A nanobody against ADP-ribosylation factor GTPase-activating protein 1

Target sequence: MASPRTRRVLKEVRTQDENNTCFECGAFNPQWVSVTYGIWICLECSGKHRGLGVHLSFVRSVTMDKWKDIELEKMKAGGNGKFRLFLELQEDYDPNWTLQDKYNSRAAALFRDKGARPEGEGTHPERDASPPQGTPSGT

Starting nanobody: QVQLQESGGGLVQPGGSLRLSCAASGTILSKNIVGWYRQAPGKERELVASISKGGITLYAESVEGRFTISRDNVKNTLYLQMNSLKPEDTAMYYCRDHSRNSWGQGTQVTVSS

The site on ADP-ribosylation factor GTPase-activating protein 1 was a helical stretch from Gly81 to Leu89, beside a loop bearing Asp17 and Glu18. Binder Ile33, in CDR1, lay against target Leu85, Glu88 and Leu89. In CDR2, binder Ser52 met target Leu85, binder Ile56 reached target Asp17, Glu18 and Gly81, and binder Leu58 covered target Lys82, Leu85 and Phe86. Binder His98, in CDR3, rested on target Leu89 and hydrogen-bonded to the backbone of target Glu88.

All structures and binding effects were computed rather than measured, and may be mistaken. Numbering runs sequentially along each chain, without an antibody scheme. Every change was made in the binder, on the best design so far, called the baseline.

1. Ile51Leu/Leu58Glu altered a residue that grazed target Leu85 and one that covered target Lys82, Leu85 and Phe86. The prediction was a far worse binder, and the baseline stood. No reliable pose emerged. A carboxylate probably suited the nonpolar patch poorly, though the change at position 51 may have contributed.

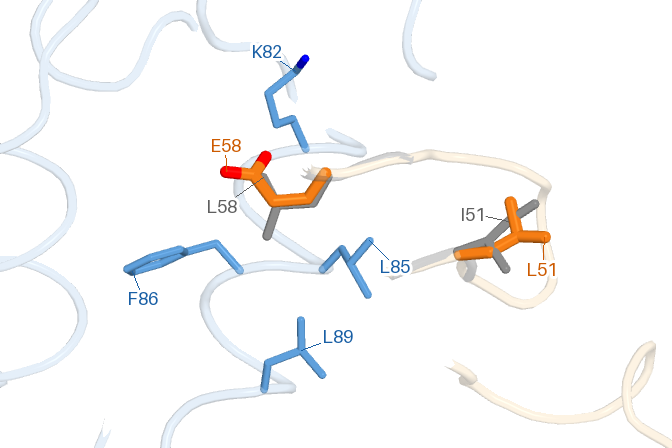
Ile51Leu/Leu58Glu laid onto the baseline pose near target Lys82, Leu85, Phe86 and Leu89, with old side chains gray, new ones orange and target residues blue. In every panel, a dashed line is a polar contact in that particular model; only those that persist from model to model count as bonds in the text.

2. Gly54Arg/Arg100Lys changed positions in CDR2 and CDR3 that had no lasting contact with the target. This variant was predicted to bind about as well as the baseline and was not kept. The pose shifted and binder Arg54 formed a salt bridge with target Glu18, while binder Lys100 stayed free. Exposed ion pairs often gain little over hydration, which may explain the result.

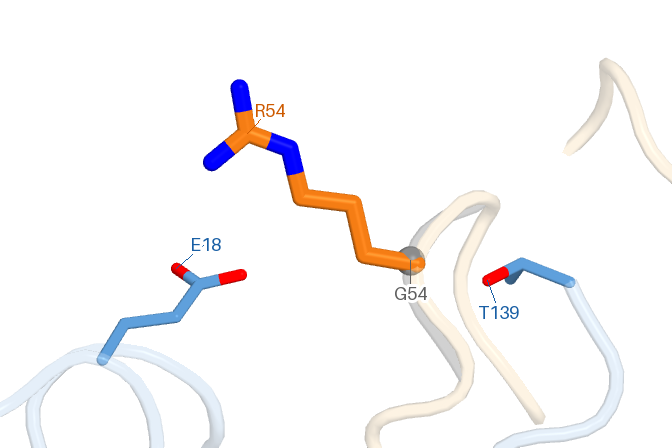
Gly54Arg with target Glu18 and Thr139, the old binder laid onto the new pose.

3. Ile33Lys/Ile56Phe replaced the isoleucine on target Leu85, Glu88 and Leu89 and the one on target Asp17, Glu18 and Gly81. When the pair was modeled, the complex was greatly destabilized, and the variant was dropped. The binder could not be placed with confidence. A charge against the leucines or a rigid ring beside the loop could have been responsible.

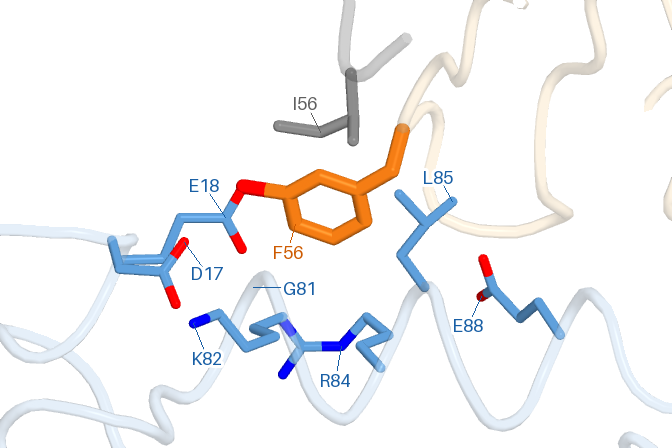
Ile56Phe among target Asp17, Glu18, Gly81, Arg84 and Leu85.

4. Ile33Leu/Ile51Phe reshaped the side chain on target Leu85, Glu88 and Leu89 and enlarged one that skimmed target Leu85. As a result, predicted affinity fell sharply, and neither change was retained. Binder Leu33 kept the same partners, and binder Phe51 had none. In the shifted pose, binder Ile56 left target Glu18 and binder His98 lost its hydrogen bond, suggesting that altered shape had unseated other parts of the interface.

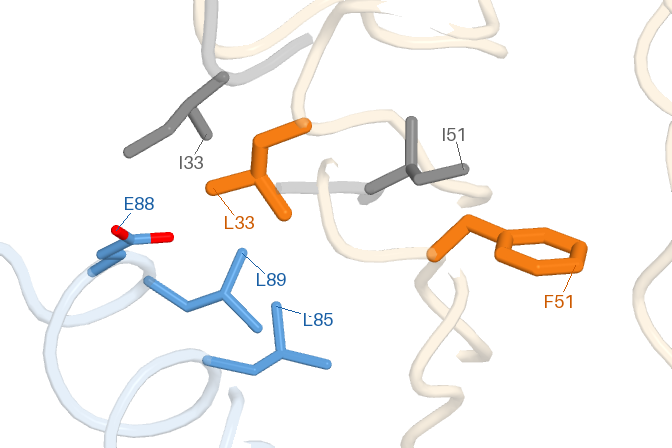
Ile33Leu/Ile51Phe with target Leu85, Glu88 and Leu89.

5. Ile51Pro/Ile56Val changed a marginal neighbor of target Leu85 and shortened the residue on target Asp17, Glu18 and Gly81. The pair was expected to leave the binder holding far less tightly, so the baseline remained. There was no dependable pose. Proline, lacking a backbone amide hydrogen, may have disturbed the strand entering CDR2, and valine may have fallen short of the target loop.

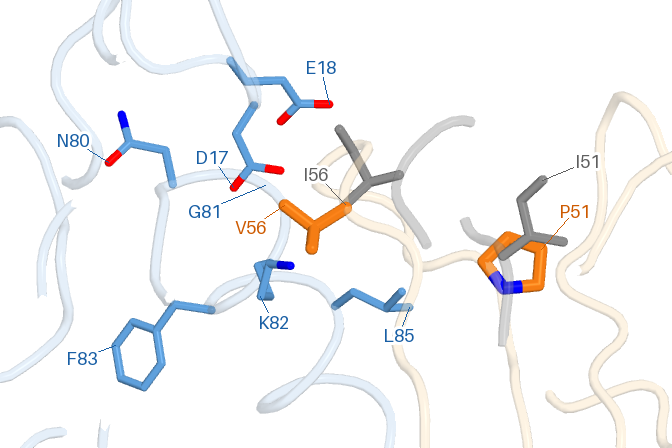
Ile51Pro/Ile56Val laid onto the baseline pose near target Asp17, Glu18, Gly81 and Leu85.

6. Ile33Phe/Ile56Met put a ring at the position facing target Leu85, Glu88 and Leu89, and a flexible chain at that facing target Asp17, Glu18 and Gly81. When these were introduced, computed binding declined steeply, and both were discarded. No trustworthy pose was found. Both replacements were nonpolar, so hydrophobicity apparently could not substitute for shape.

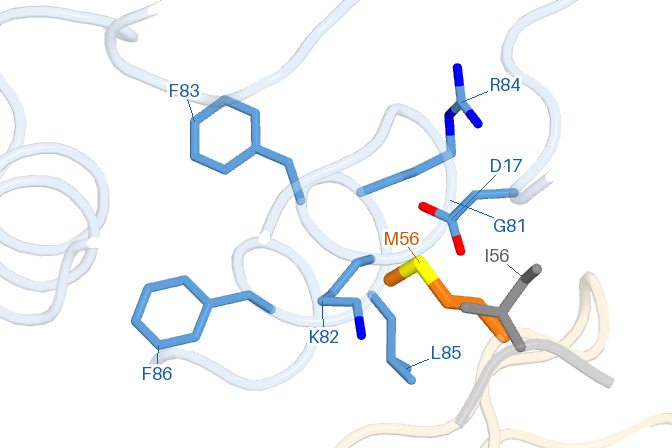
Ile56Met laid onto the baseline pose near target Asp17, Gly81, Lys82 and Leu85.

7. Ile33Trp/Ser50Phe enlarged the residue lying on target Leu85, Glu88 and Leu89 and a serine that only brushed those leucines. The variant was predicted to be a much poorer binder and was set aside. Its placement was uncertain. Two large rings aimed at the same patch may have held the surfaces apart.

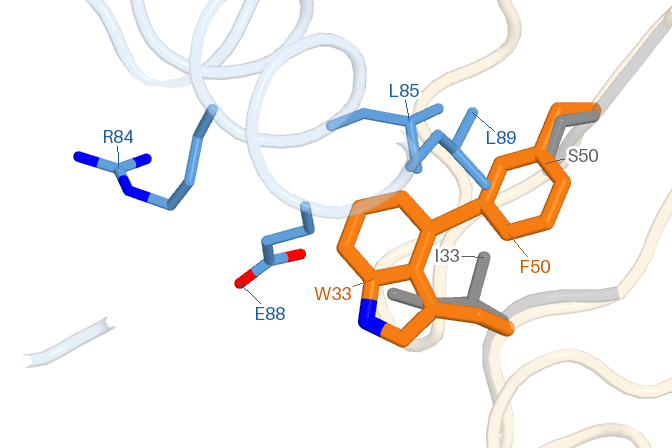
Ile33Trp/Ser50Phe laid onto the baseline pose near target Arg84, Leu85, Glu88 and Leu89.

8. Ile33Leu/Ser52Gly altered the contact with target Leu85, Glu88 and Leu89 and removed a small side chain resting on target Leu85. In the model this variant bound far more weakly than the baseline, which stood. Binder Leu33 kept its partners, but binder Gly52 scarcely reached target Leu85, the pose moved, and binder Ile56 lost target Glu18. That loss in both leucine variants hinted that branching at position 33 mattered, though neither isolated it.

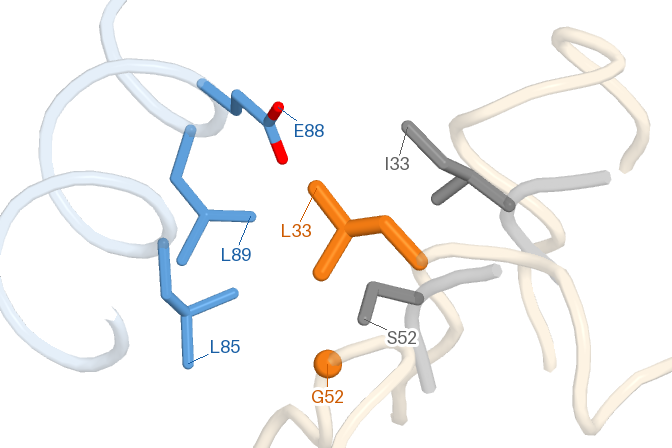
Ile33Leu/Ser52Gly with target Leu85, Glu88 and Leu89.

9. Ser52Asn/Asn101Lys replaced the serine on target Leu85 and a CDR3 residue without a steady partner. When the pair was modeled, the complex was stabilized, and this variant became the baseline. The pose shifted, with binder Asn52 only grazing target Leu85 and binder Lys101 making no lasting contact. The contacts did not explain the gain, and neither change could be credited alone.

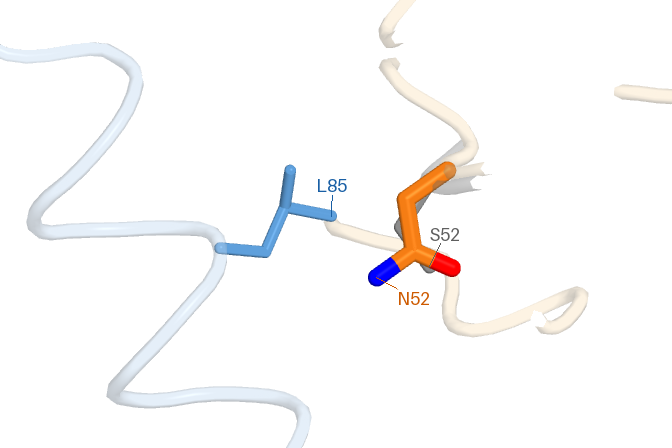
Ser52Asn beside target Leu85.

10. Ile33Val/Thr57Val trimmed the residue on target Leu85, Glu88 and Leu89 and took the hydroxyl from one that skimmed target Lys82 and Leu85. Predicted affinity dropped greatly as a result, and the pair was rejected. Both valines kept their predecessors' contacts, while a shift brought binder Ser50 against target Leu89. The contacts gave no clear cause, though valine may have filled the space at position 33 less completely.

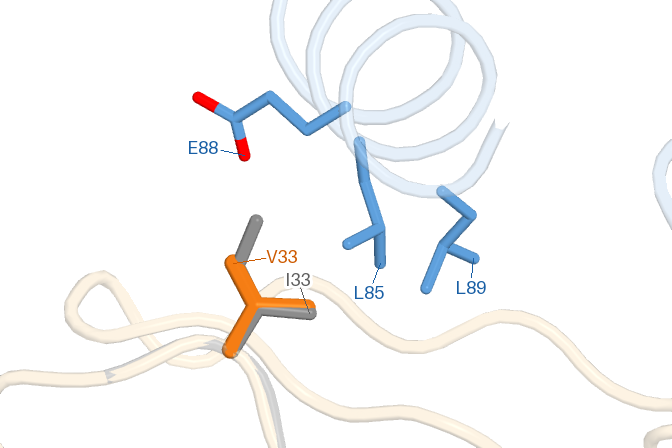
Ile33Val with target Leu85, Glu88 and Leu89, the old binder laid onto the new pose.

11. Ile33Asn/Leu58Ile made the residue on target Leu85, Glu88 and Leu89 polar and moved the branch of the one on target Lys82, Leu85 and Phe86. The changes were predicted to leave binding much looser and were not carried forward. No reliable pose resulted. An amide would probably lose hydration against the leucines without compensation, and isoleucine may have fitted position 58 poorly.

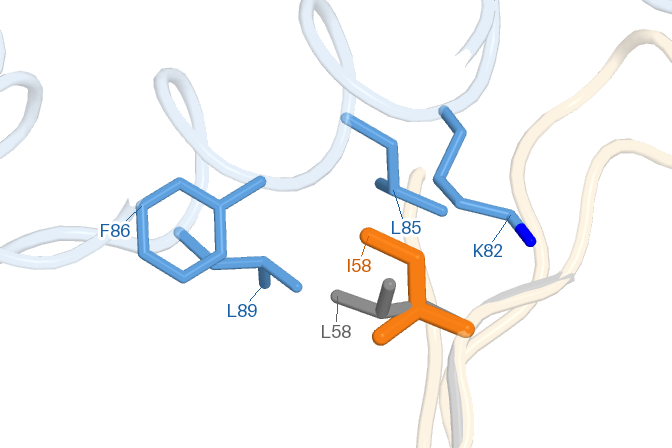
Leu58Ile laid onto the baseline pose near target Lys82, Leu85, Phe86 and Leu89.

12. Ser50Met/Thr57Val changed two lightly engaged residues, the first near target Leu85 and Leu89, the second near target Lys82 and Leu85. On their introduction, modeled binding declined, and the baseline was retained. Binder Val57 stayed marginal. In a shifted pose, binder Met50 settled on target Leu89 while binder Ile33 lost it, so the new contact may have displaced a better one.

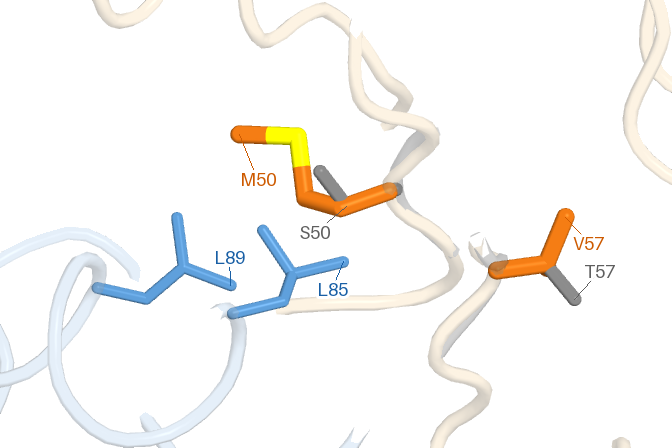
Ser50Met/Thr57Val with target Leu85 and Leu89, the old binder laid onto the new pose.

13. Ile28Asp/Ser30Ala altered two CDR1 residues with no persistent target contact. The prediction was a roughly neutral change, and it was not adopted. The pose moved, but neither new residue engaged the target, which probably explained why even an added charge was tolerated.

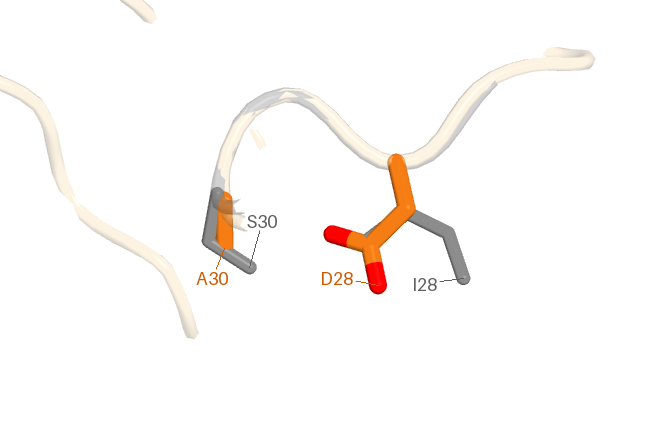
Ile28Asp/Ser30Ala, the old binder laid onto the new pose, with no target residue near enough to draw.

14. Lys53Ser/Gly54Arg moved a positive charge one place along CDR2, where neither old residue had a steady partner. This variant was computed to be a stronger binder and became the baseline. The pose shifted, and binder Ser53 stayed free. Binder Arg54 lay against target Glu18 and formed a salt bridge with it, despite the like charge of target Arg84 nearby. Variant 2 had formed that bridge without a net gain, so the added packing, the loss of binder Lys53 or the different background may have mattered.

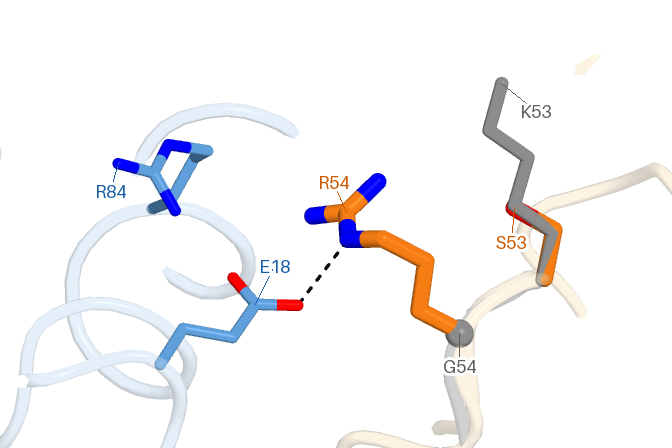
Lys53Ser/Gly54Arg with target Glu18 and Arg84, the old binder laid onto the new pose.

15. Thr57Asp/Leu58Asn replaced a residue that now grazed only target Leu85 and the leucine covering target Lys82, Leu85 and Phe86. When the pair was modeled, the complex was severely destabilized, and the baseline stood. The binder had no dependable placement. As in variant 1, a polar residue at position 58 probably sacrificed nonpolar packing, though the new aspartate may have added to the cost.

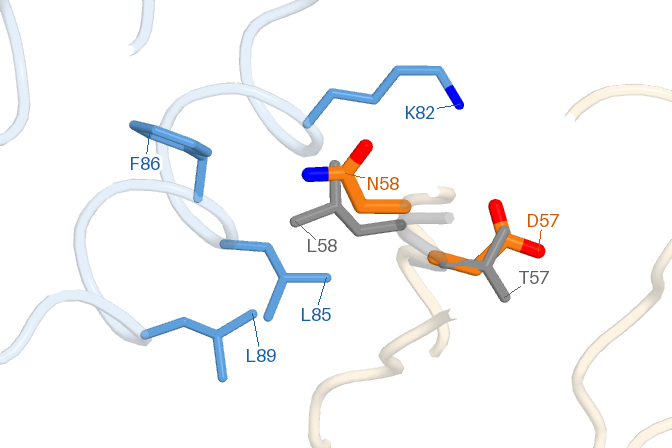
Thr57Asp/Leu58Asn with target Lys82, Leu85, Phe86 and Leu89.

The best design was variant 14, carrying Ser52Asn/Lys53Ser/Gly54Arg/Asn101Lys. It was predicted to bind far better than the starting nanobody, and its interface was modeled with confidence.

Final sequence: QVQLQESGGGLVQPGGSLRLSCAASGTILSKNIVGWYRQAPGKERELVASINSRGITLYAESVEGRFTISRDNVKNTLYLQMNSLKPEDTAMYYCRDHSRKSWGQGTQVTVSS

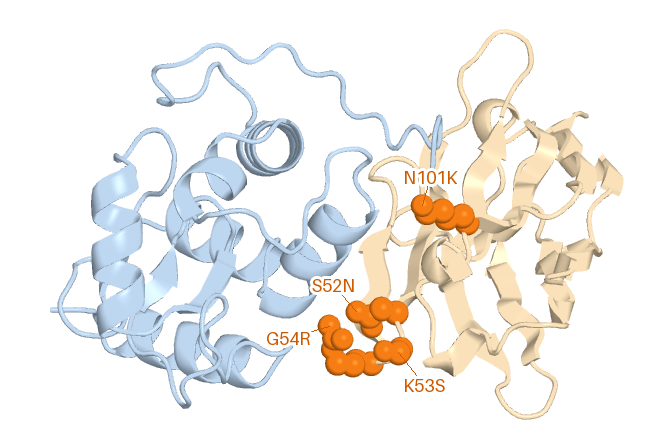
The whole final complex, with the target pale blue, the binder pale orange and the side chains that differ from the start as orange spheres.

The predictions favored a binder that covered target Leu85, Phe86 and Leu89 with closely fitting aliphatic side chains: isoleucine at binder position 33, leucine at 58, and isoleucine at 56, spanning the helix and the acidic loop. Binder His98, never varied, supplied a hydrogen bond to the target backbone and further cover for target Leu89. At the edge, the favored design paired binder Arg54 with target Glu18, in company with binder Asn52, Ser53 and Lys101, whose separate contributions were unresolved.

The predictions disfavored charge, polarity, added bulk and even modest reshaping in the core. Every variant that altered binder position 33, 56 or 58 fared far worse, although each carried two changes. Variants with a large residue at binder position 50, or a replacement at 51 or 57, also lost ground. The predicted gains came with the core left intact and the residues around it adjusted.